The binder covered a largely helical surface of a sugar ABC transporter permease from Cyanophyceae, represented here by a sequence that may be just one domain. Nonpolar side chains from two target helices and the adjoining loops formed the middle of this surface, with lysines and the polar N-terminal segment at its edges.

The target sequence: MTNETTIQFTFGLDNLELEDDERQKFAQRLLPELRSLDEVIRADRAENLDPEAGSKGFATLVGLLQAEVGFKSIKAFVGFLGDRLADKPVKVKVKVGDKEAEIEAKSRQELAELEKIALNLIAAMGGGSGV

The starting design, a helical minibinder of 64 residues: ESEEERRRREEENYELFLRAFEEFERQWREYQRQNPGSPVTKQDYLQEFLRNSGLAYLLAYLAQ

The predicted pose of the binder on its target:
């Protein structure tokens, strides 16, 4: 199809004390909402994307979602996350090409940093460390 | 400078970067169409595009 730059967001609740059932219910409710957004190219469960969460990965095997978003839709997508996750501890990984970054956020203001992070990763495609 | 003024400048730089990147992608596609098999990478082209357009300062803004 097109060769437009896209960003992959992987995210979930960063509270390891939640039961697997609670994490799974959260993902089950949110995934259809993600898939209904015009700004999201695709979304799915992202099981095993963070093998370091919780020493054994049981808490990280459920409740993680992944969404692919075009670069023009970053602001709208981050706004959606803010609306749904603002007062919850969350972890978000942002990936563009072979570059990635990760943040932990508890507020809409901290989630808004994802916009700059995504743009920084996009810019890094051209800025290379060799310059 | 107030925090509100800083936010406004950050929003302006964000939008300027998006416009620049849209133009970059348009020029990159045209370059690839006209130069099939070129060894120039998308990353190389973006770097030169920003430098030649006087927009390399946007890279510093994003690094903050």

All structures and all changes in binding came from prediction, not measurement.

The binder's first helix ran along the site. Its Y14 hydrogen-bonded to the backbone of target K75 and lay against K75, E115 and L119, while its F21 rested on target T5, F71, I122 and M125. The second helix reached target M125, and the third met target K116, L119 and N120. Each variant was made from, and compared with, the best design up to that point, called the parent.

## Variant 1: F17→Y

F17, in the binder's first helix, lay against target L119, I122 and A123. With F17→Y, predicted binding was diminished, and the change was dropped. The variant could not be placed on the target with confidence. Tyrosine adds only a hydroxyl, but these nonpolar side chains probably offered it nothing to replace the water it would lose on burial.

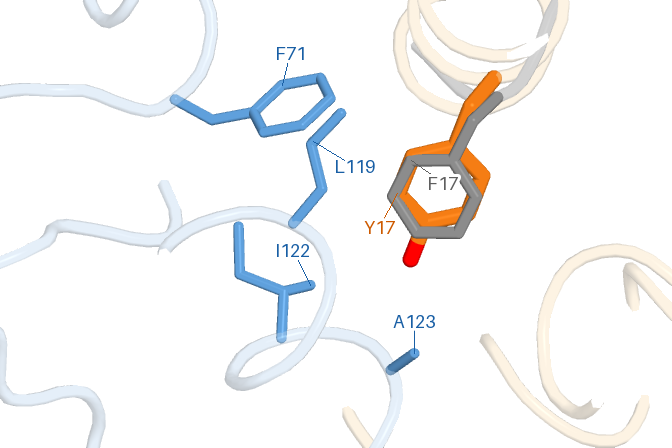
F17→Y near target F71, L119, I122 and A123, with the old side chain gray, the new one orange and target residues blue. The close-ups each come from a single predicted structure, whose polar contacts are dashed; the description keeps to bonds found in a majority of the models.

## Variant 2: A63→P

A63, near the end of the binder's third helix, only grazed target N120. The A63→P variant's predicted affinity was lower than the parent's, and no reliable binding arrangement emerged. Proline lacks a backbone NH and restricts the chain, so it may have distorted the turn holding binder Y61 and L62 against the target.

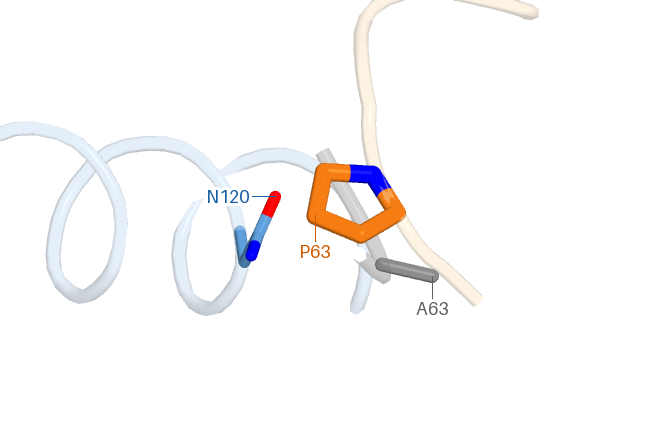
A63→P beside target N120.

## Variant 3: E25→T + Q43→D

Binder E25, in the first helix, hydrogen-bonded to the side chain and backbone of target T5, and binder Q43, in the second, rested on target M125. According to the prediction, E25→T + Q43→D bound worse than the parent. Its position on the target was uncertain. Threonine may have been too short to reach T5, and aspartate a poor neighbor for methionine, but the two effects could not be separated.

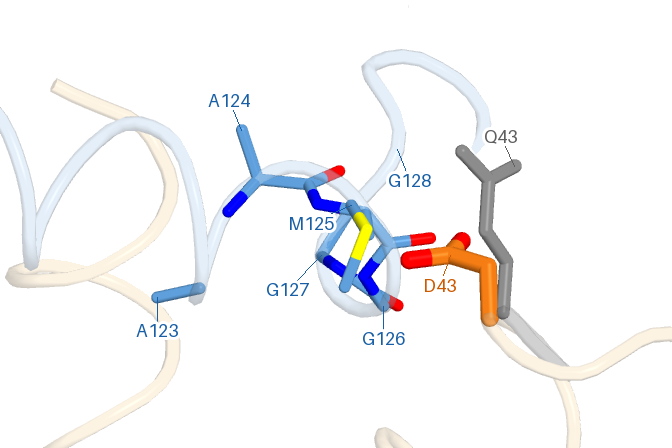
Q43→D, with the variant laid onto the parent's pose, near target A123, A124, M125 and G126.

## Variant 4: Q47→Y

Q47, in the binder's second helix, brushed V131 at the target's C-terminus. Computed ranking placed Q47→Y about level with the parent, which was retained. The tyrosine made only a glancing contact with target A123. A large ring presumably gained little at a position too peripheral to bury it.

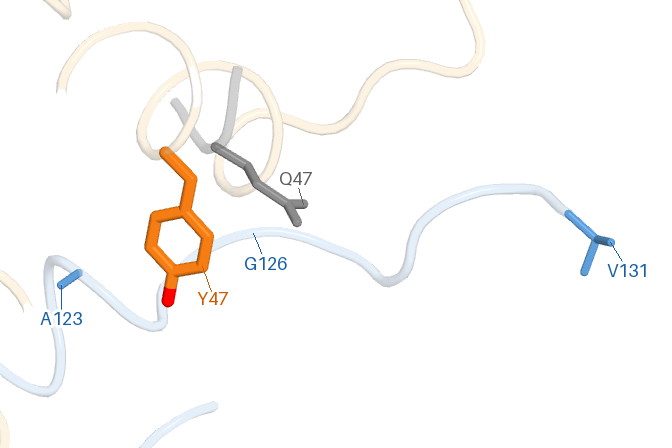
Q47→Y near target A123, G126 and V131.

## Variant 5: Q43→N + Q47→L

Binder Q43 lay on target M125, and Q47, a helical turn away, scarcely reached target V131. Q43→N + Q47→L diminished predicted binding and left the complex poorly defined. Asparagine keeps the amide of glutamine but is a methylene shorter, which may have cost the contact with M125. The leucine could also have contributed.

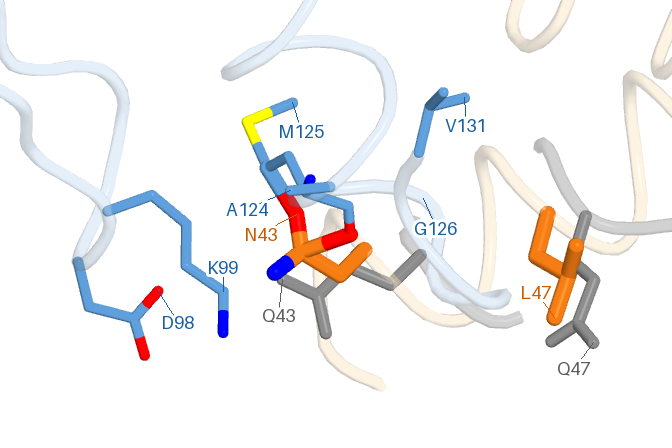
Q43→N + Q47→L near target D98, K99, M125 and V131.

## Variant 6: L18→W + E22→Y

Binder L18 and E22, on successive turns of the first helix, both touched target F71, and E22 also lay against target K72 and formed a salt bridge with it. The modelled affinity of L18→W + E22→Y was lower than the parent's. No dependable structure of the complex was obtained. The large rings may have crowded F71, and tyrosine could not keep the salt bridge, but neither change could be blamed individually.

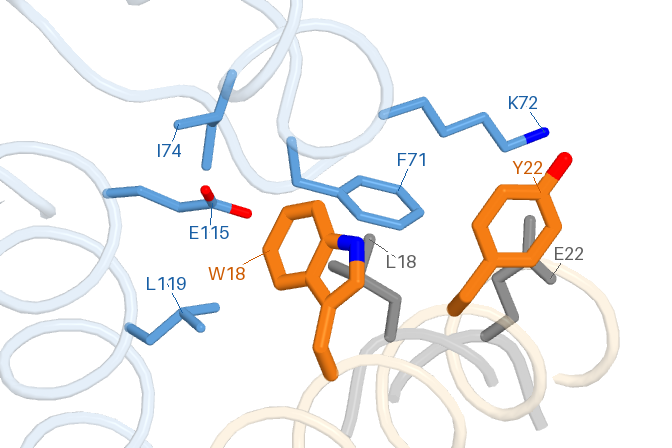
L18→W + E22→Y near target F71, K72 and I74.

## Variant 7: R29→K

R29, late in the binder's first helix, rested against target N3. The R29→K variant was predicted to bind much as the parent did, and was not adopted. Lysine kept the positive charge but hardly reached N3, suggesting that close contact with this edge residue mattered little.

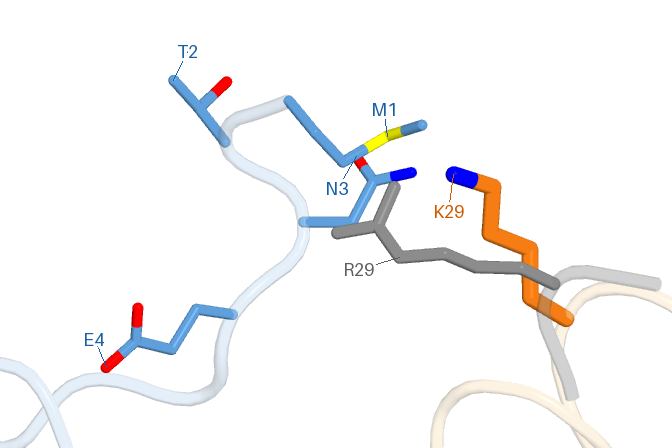
R29→K beside target residues M1 to E4.

## Variant 8: Q43→L + Q47→L

Binder Q43 contacted target M125, while binder Q47 skimmed target V131. In the computed ranking, Q43→L + Q47→L fell below the parent. Its placement was unresolved, so no contacts explained the loss. Leucine ordinarily suits methionine, yet a more hydrophobic face on the second helix brought no predicted benefit.

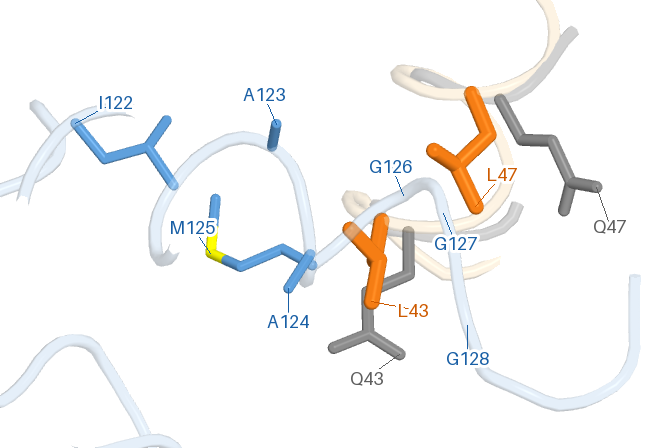
Q43→L + Q47→L, with the variant laid onto the parent's pose, near target residues I122 to G128.

## Variant 9: E25→Q

Binder E25 made hydrogen bonds to both the side chain and the backbone of target T5. With E25→Q, predicted binding was roughly preserved, and the parent stayed. Glutamine kept the bond to the side chain but lost the one to the backbone. Reach and hydrogen-bonding ability therefore seemed more important here than negative charge.

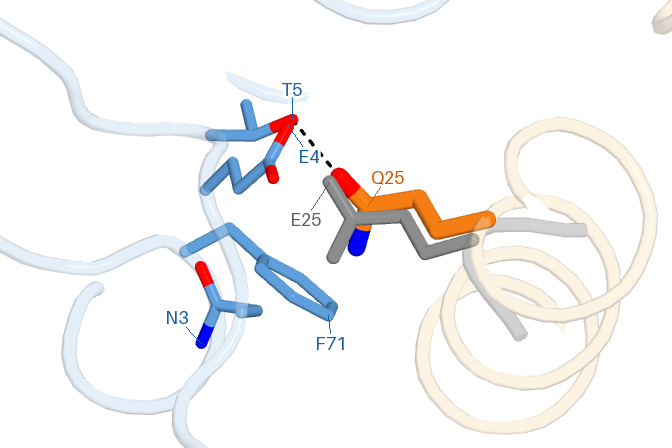
E25→Q near target N3, E4, T5 and F71.

## Variant 10: Q43→L

Binder Q43, which rested on target M125, was now changed alone. The expected affinity of Q43→L was lower than the parent's, and again the binder could not be positioned reliably. This change was thus enough for a loss without Q47→L. Glutamine may have suited the spot because its unbranched stem could lie on methionine while its amide faced water or the nearby target backbone. Aspartate, asparagine and leucine all branch earlier and reach less far.

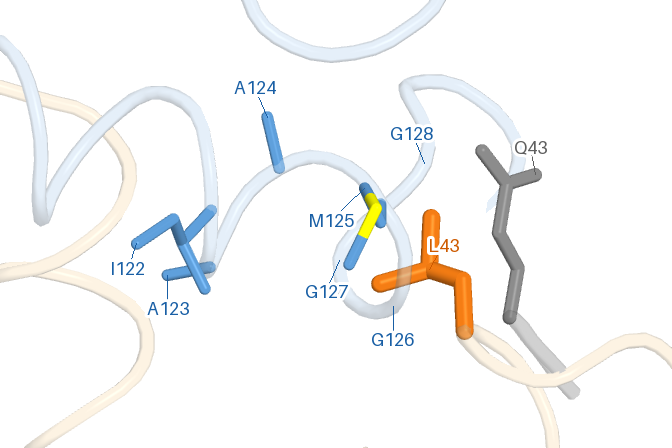
Q43→L, with the variant laid onto the parent's pose, near target I122, A123, M125 and G126.

## Variant 11: L18→I

L18, in the binder's first helix, lay against target F71. According to the prediction, L18→I bound far better than the parent, and it became the new parent. Isoleucine kept the contact with F71 and also touched target K72. Because the two residues are isomers, the gain probably came from shape: branching nearer the backbone may have let the helix seat better against this loop. The improvement came even though binder E11 now lay close to the like-charged target E115.

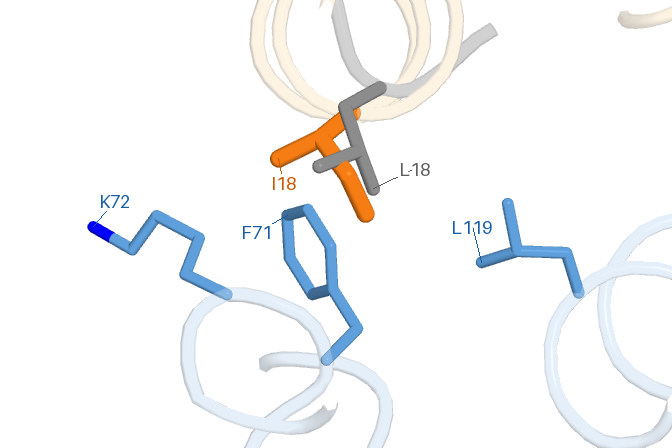
L18→I near target F71, K72 and L119.

## Variant 12: R29→A + A63→P

In the new parent, binder R29 and A63 only brushed target N3 and N120, respectively. Computed ranking put R29→A + A63→P far below the parent. The alanine made no lasting target contact, and the proline lay against target K116. Binder Y61 lost its backbone hydrogen bond to K116, binder E22 no longer rested on target K72, and binder E11 moved away from target E115. The lost bond was consistent with proline disturbing the third helix, although R29→A may have shared responsibility.

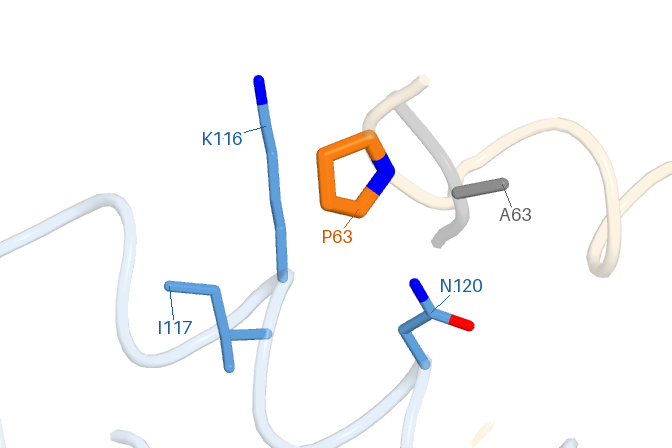
A63→P, with the parent binder laid onto the new pose, near target K116, I117 and N120.

## Variant 13: E10→D + P39→T

Neither binder E10, in the first helix, nor binder P39, in the loop before the second, touched the target consistently. E10→D + P39→T enhanced predicted binding, and both changes were carried forward alongside I18.

The new residues also stayed clear of the target. Elsewhere, binder E11 no longer sat near target E115, while binder E22 stopped lying against target K72 and binder L62 lost its backbone hydrogen bond to target N120. Relief of charge repulsion may have helped, but it also accompanied the loss in variant 12. The contacts did not explain this gain, and neither change could be credited alone.

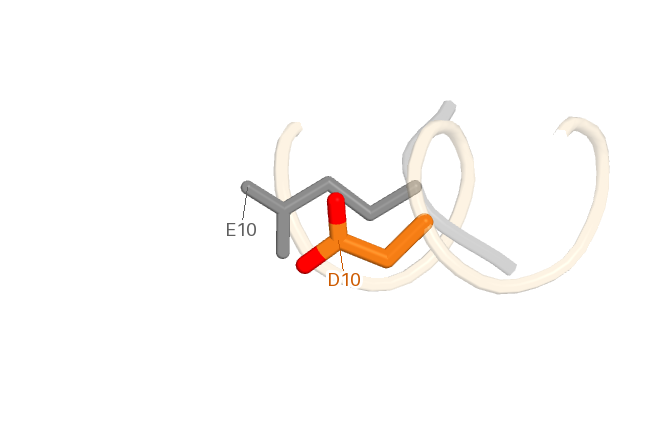
E10→D, with no target residue close enough to be drawn.

## Variant 14: F17→Y

In the current parent, binder F17 still lay on target L119, I122 and A123. The predicted affinity of F17→Y was far lower than the parent's. Tyrosine kept the contact with L119 but lost I122 and A123. As suspected for variant 1, the nonpolar patch probably could not accommodate the hydroxyl, which may have pushed the ring out of place.

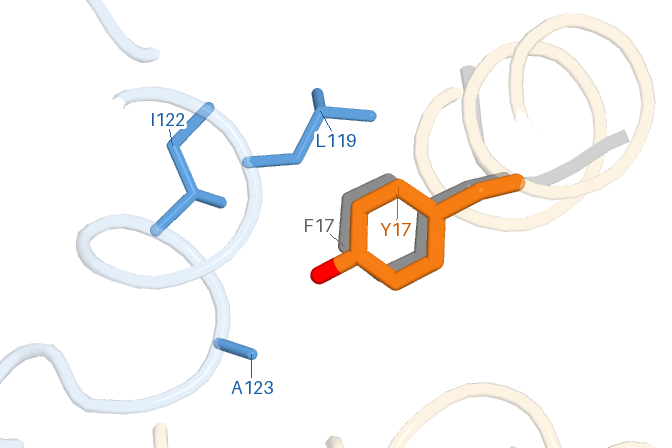
F17→Y near target L119, I122 and A123.

## Variant 15: E15→D + K42→R

Binder E15, in the first helix, had no persistent target contact. Binder K42, in the second, had initially hydrogen-bonded to target T5 but now rested on target M125. E15→D + K42→R was predicted to bind worse than the parent.

Aspartate grazed target K75, while arginine lay on M125 and hydrogen-bonded to the backbone of target I122 and M125. Binder R29 gained a hydrogen bond to the backbone of target N3, and binder Q43 reached target G127, but binder F21 lost its contact with M125. The added polar bonds may not have repaid that lost nonpolar contact. Aspartate is also less favorable than glutamate within a helix, so either change could have been responsible.

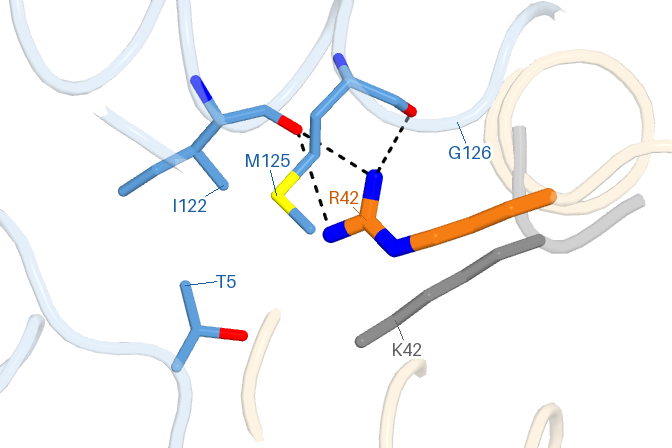
K42→R near target T5, I122, M125 and G126.

## Variant 16: A63→P

Binder A63 still made only a passing contact with target N120. The computed ranking placed A63→P far below the parent. Proline lay on target K116 and its backbone hydrogen-bonded to N120, but binder F17, on another helix, lost target I122 and A123. The change apparently shifted how the binder sat, trading central contacts for peripheral ones. A large loss therefore did not require R29→A.

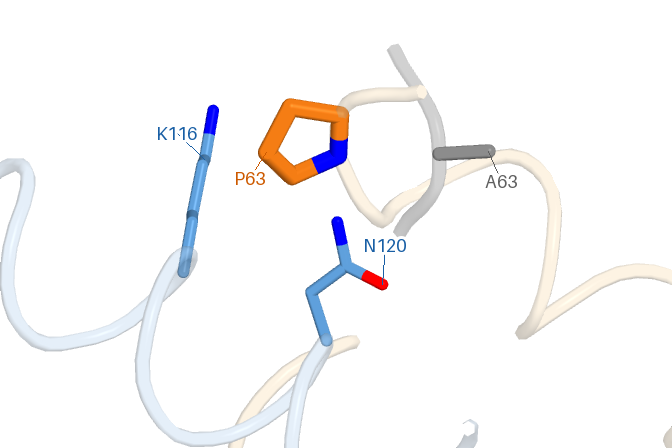
A63→P near target K116 and N120.

## Variant 17: L62→E

L62, in the binder's third helix, lay against target L119 and N120. With L62→E, predicted binding was greatly diminished. Glutamate formed a salt bridge with target K116 in place of the leucine's contacts. Binder F17 and L46 both lost target A123, and binder K42 lost target M125, although binder E22 settled onto target K72 and L46 onto target G126. A salt bridge at the edge probably could not replace a leucine that helped seat the nonpolar center.

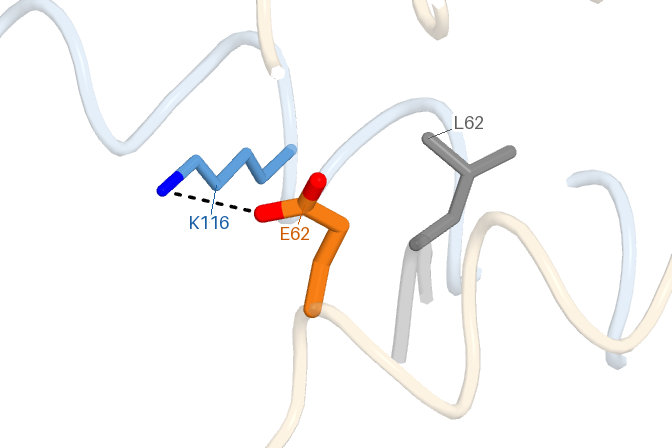
L62→E, with the parent binder laid onto the new pose, beside target K116.

## The final design

The best design was variant 13, carrying E10→D + L18→I + P39→T. It was predicted to bind far better than the starting design, and its interface was modelled with confidence.

Its sequence: ESEEERRRRDEENYELFIRAFEEFERQWREYQRQNPGSTVTKQDYLQEFLRNSGLAYLLAYLAQ

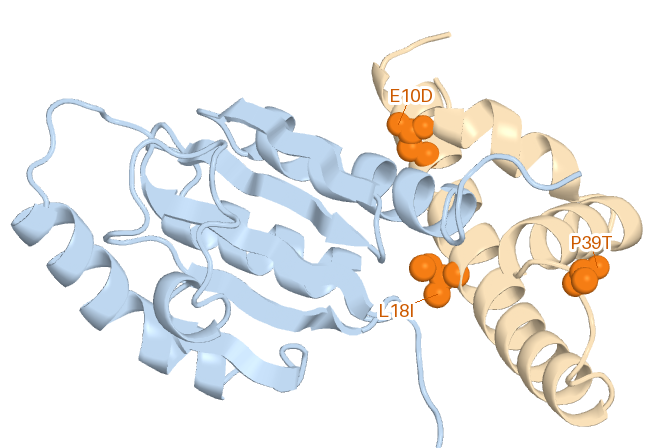
The final complex, with the target pale blue, the binder pale orange and the side chains that differ from the start as orange spheres.

## What the target asked of a binder

The predictions favored close nonpolar contact with target F71, L119, I122, A123 and M125. On the binder, this meant phenylalanine rather than tyrosine at 17, isoleucine rather than leucine at 18, and leucine rather than glutamate at 62. Binder Y14, F21, L46 and Y61 completed the interface, on target K75, the central patch, A123 and K116 respectively, although no variant tested them.

Around this center, the predictions favored glutamine at binder position 43 beside target M125, and accepted either glutamate or glutamine at 25 for hydrogen bonding to target T5. Binder E22 kept its salt bridge to target K72, and binder K42 lay on M125, but neither was changed alone. Binder positions 29 and 47 tolerated lysine and tyrosine, respectively, without gain. D10 and T39 were favored as a pair, for reasons that remained unclear.

The predictions argued against a hydroxyl or charge in the nonpolar patch, leucine at binder position 43 and proline at 63. Paired large rings at 18 and 22 were also disfavored. New hydrogen bonds and salt bridges did not improve predicted binding when they came at the expense of contacts with target I122, A123 or M125.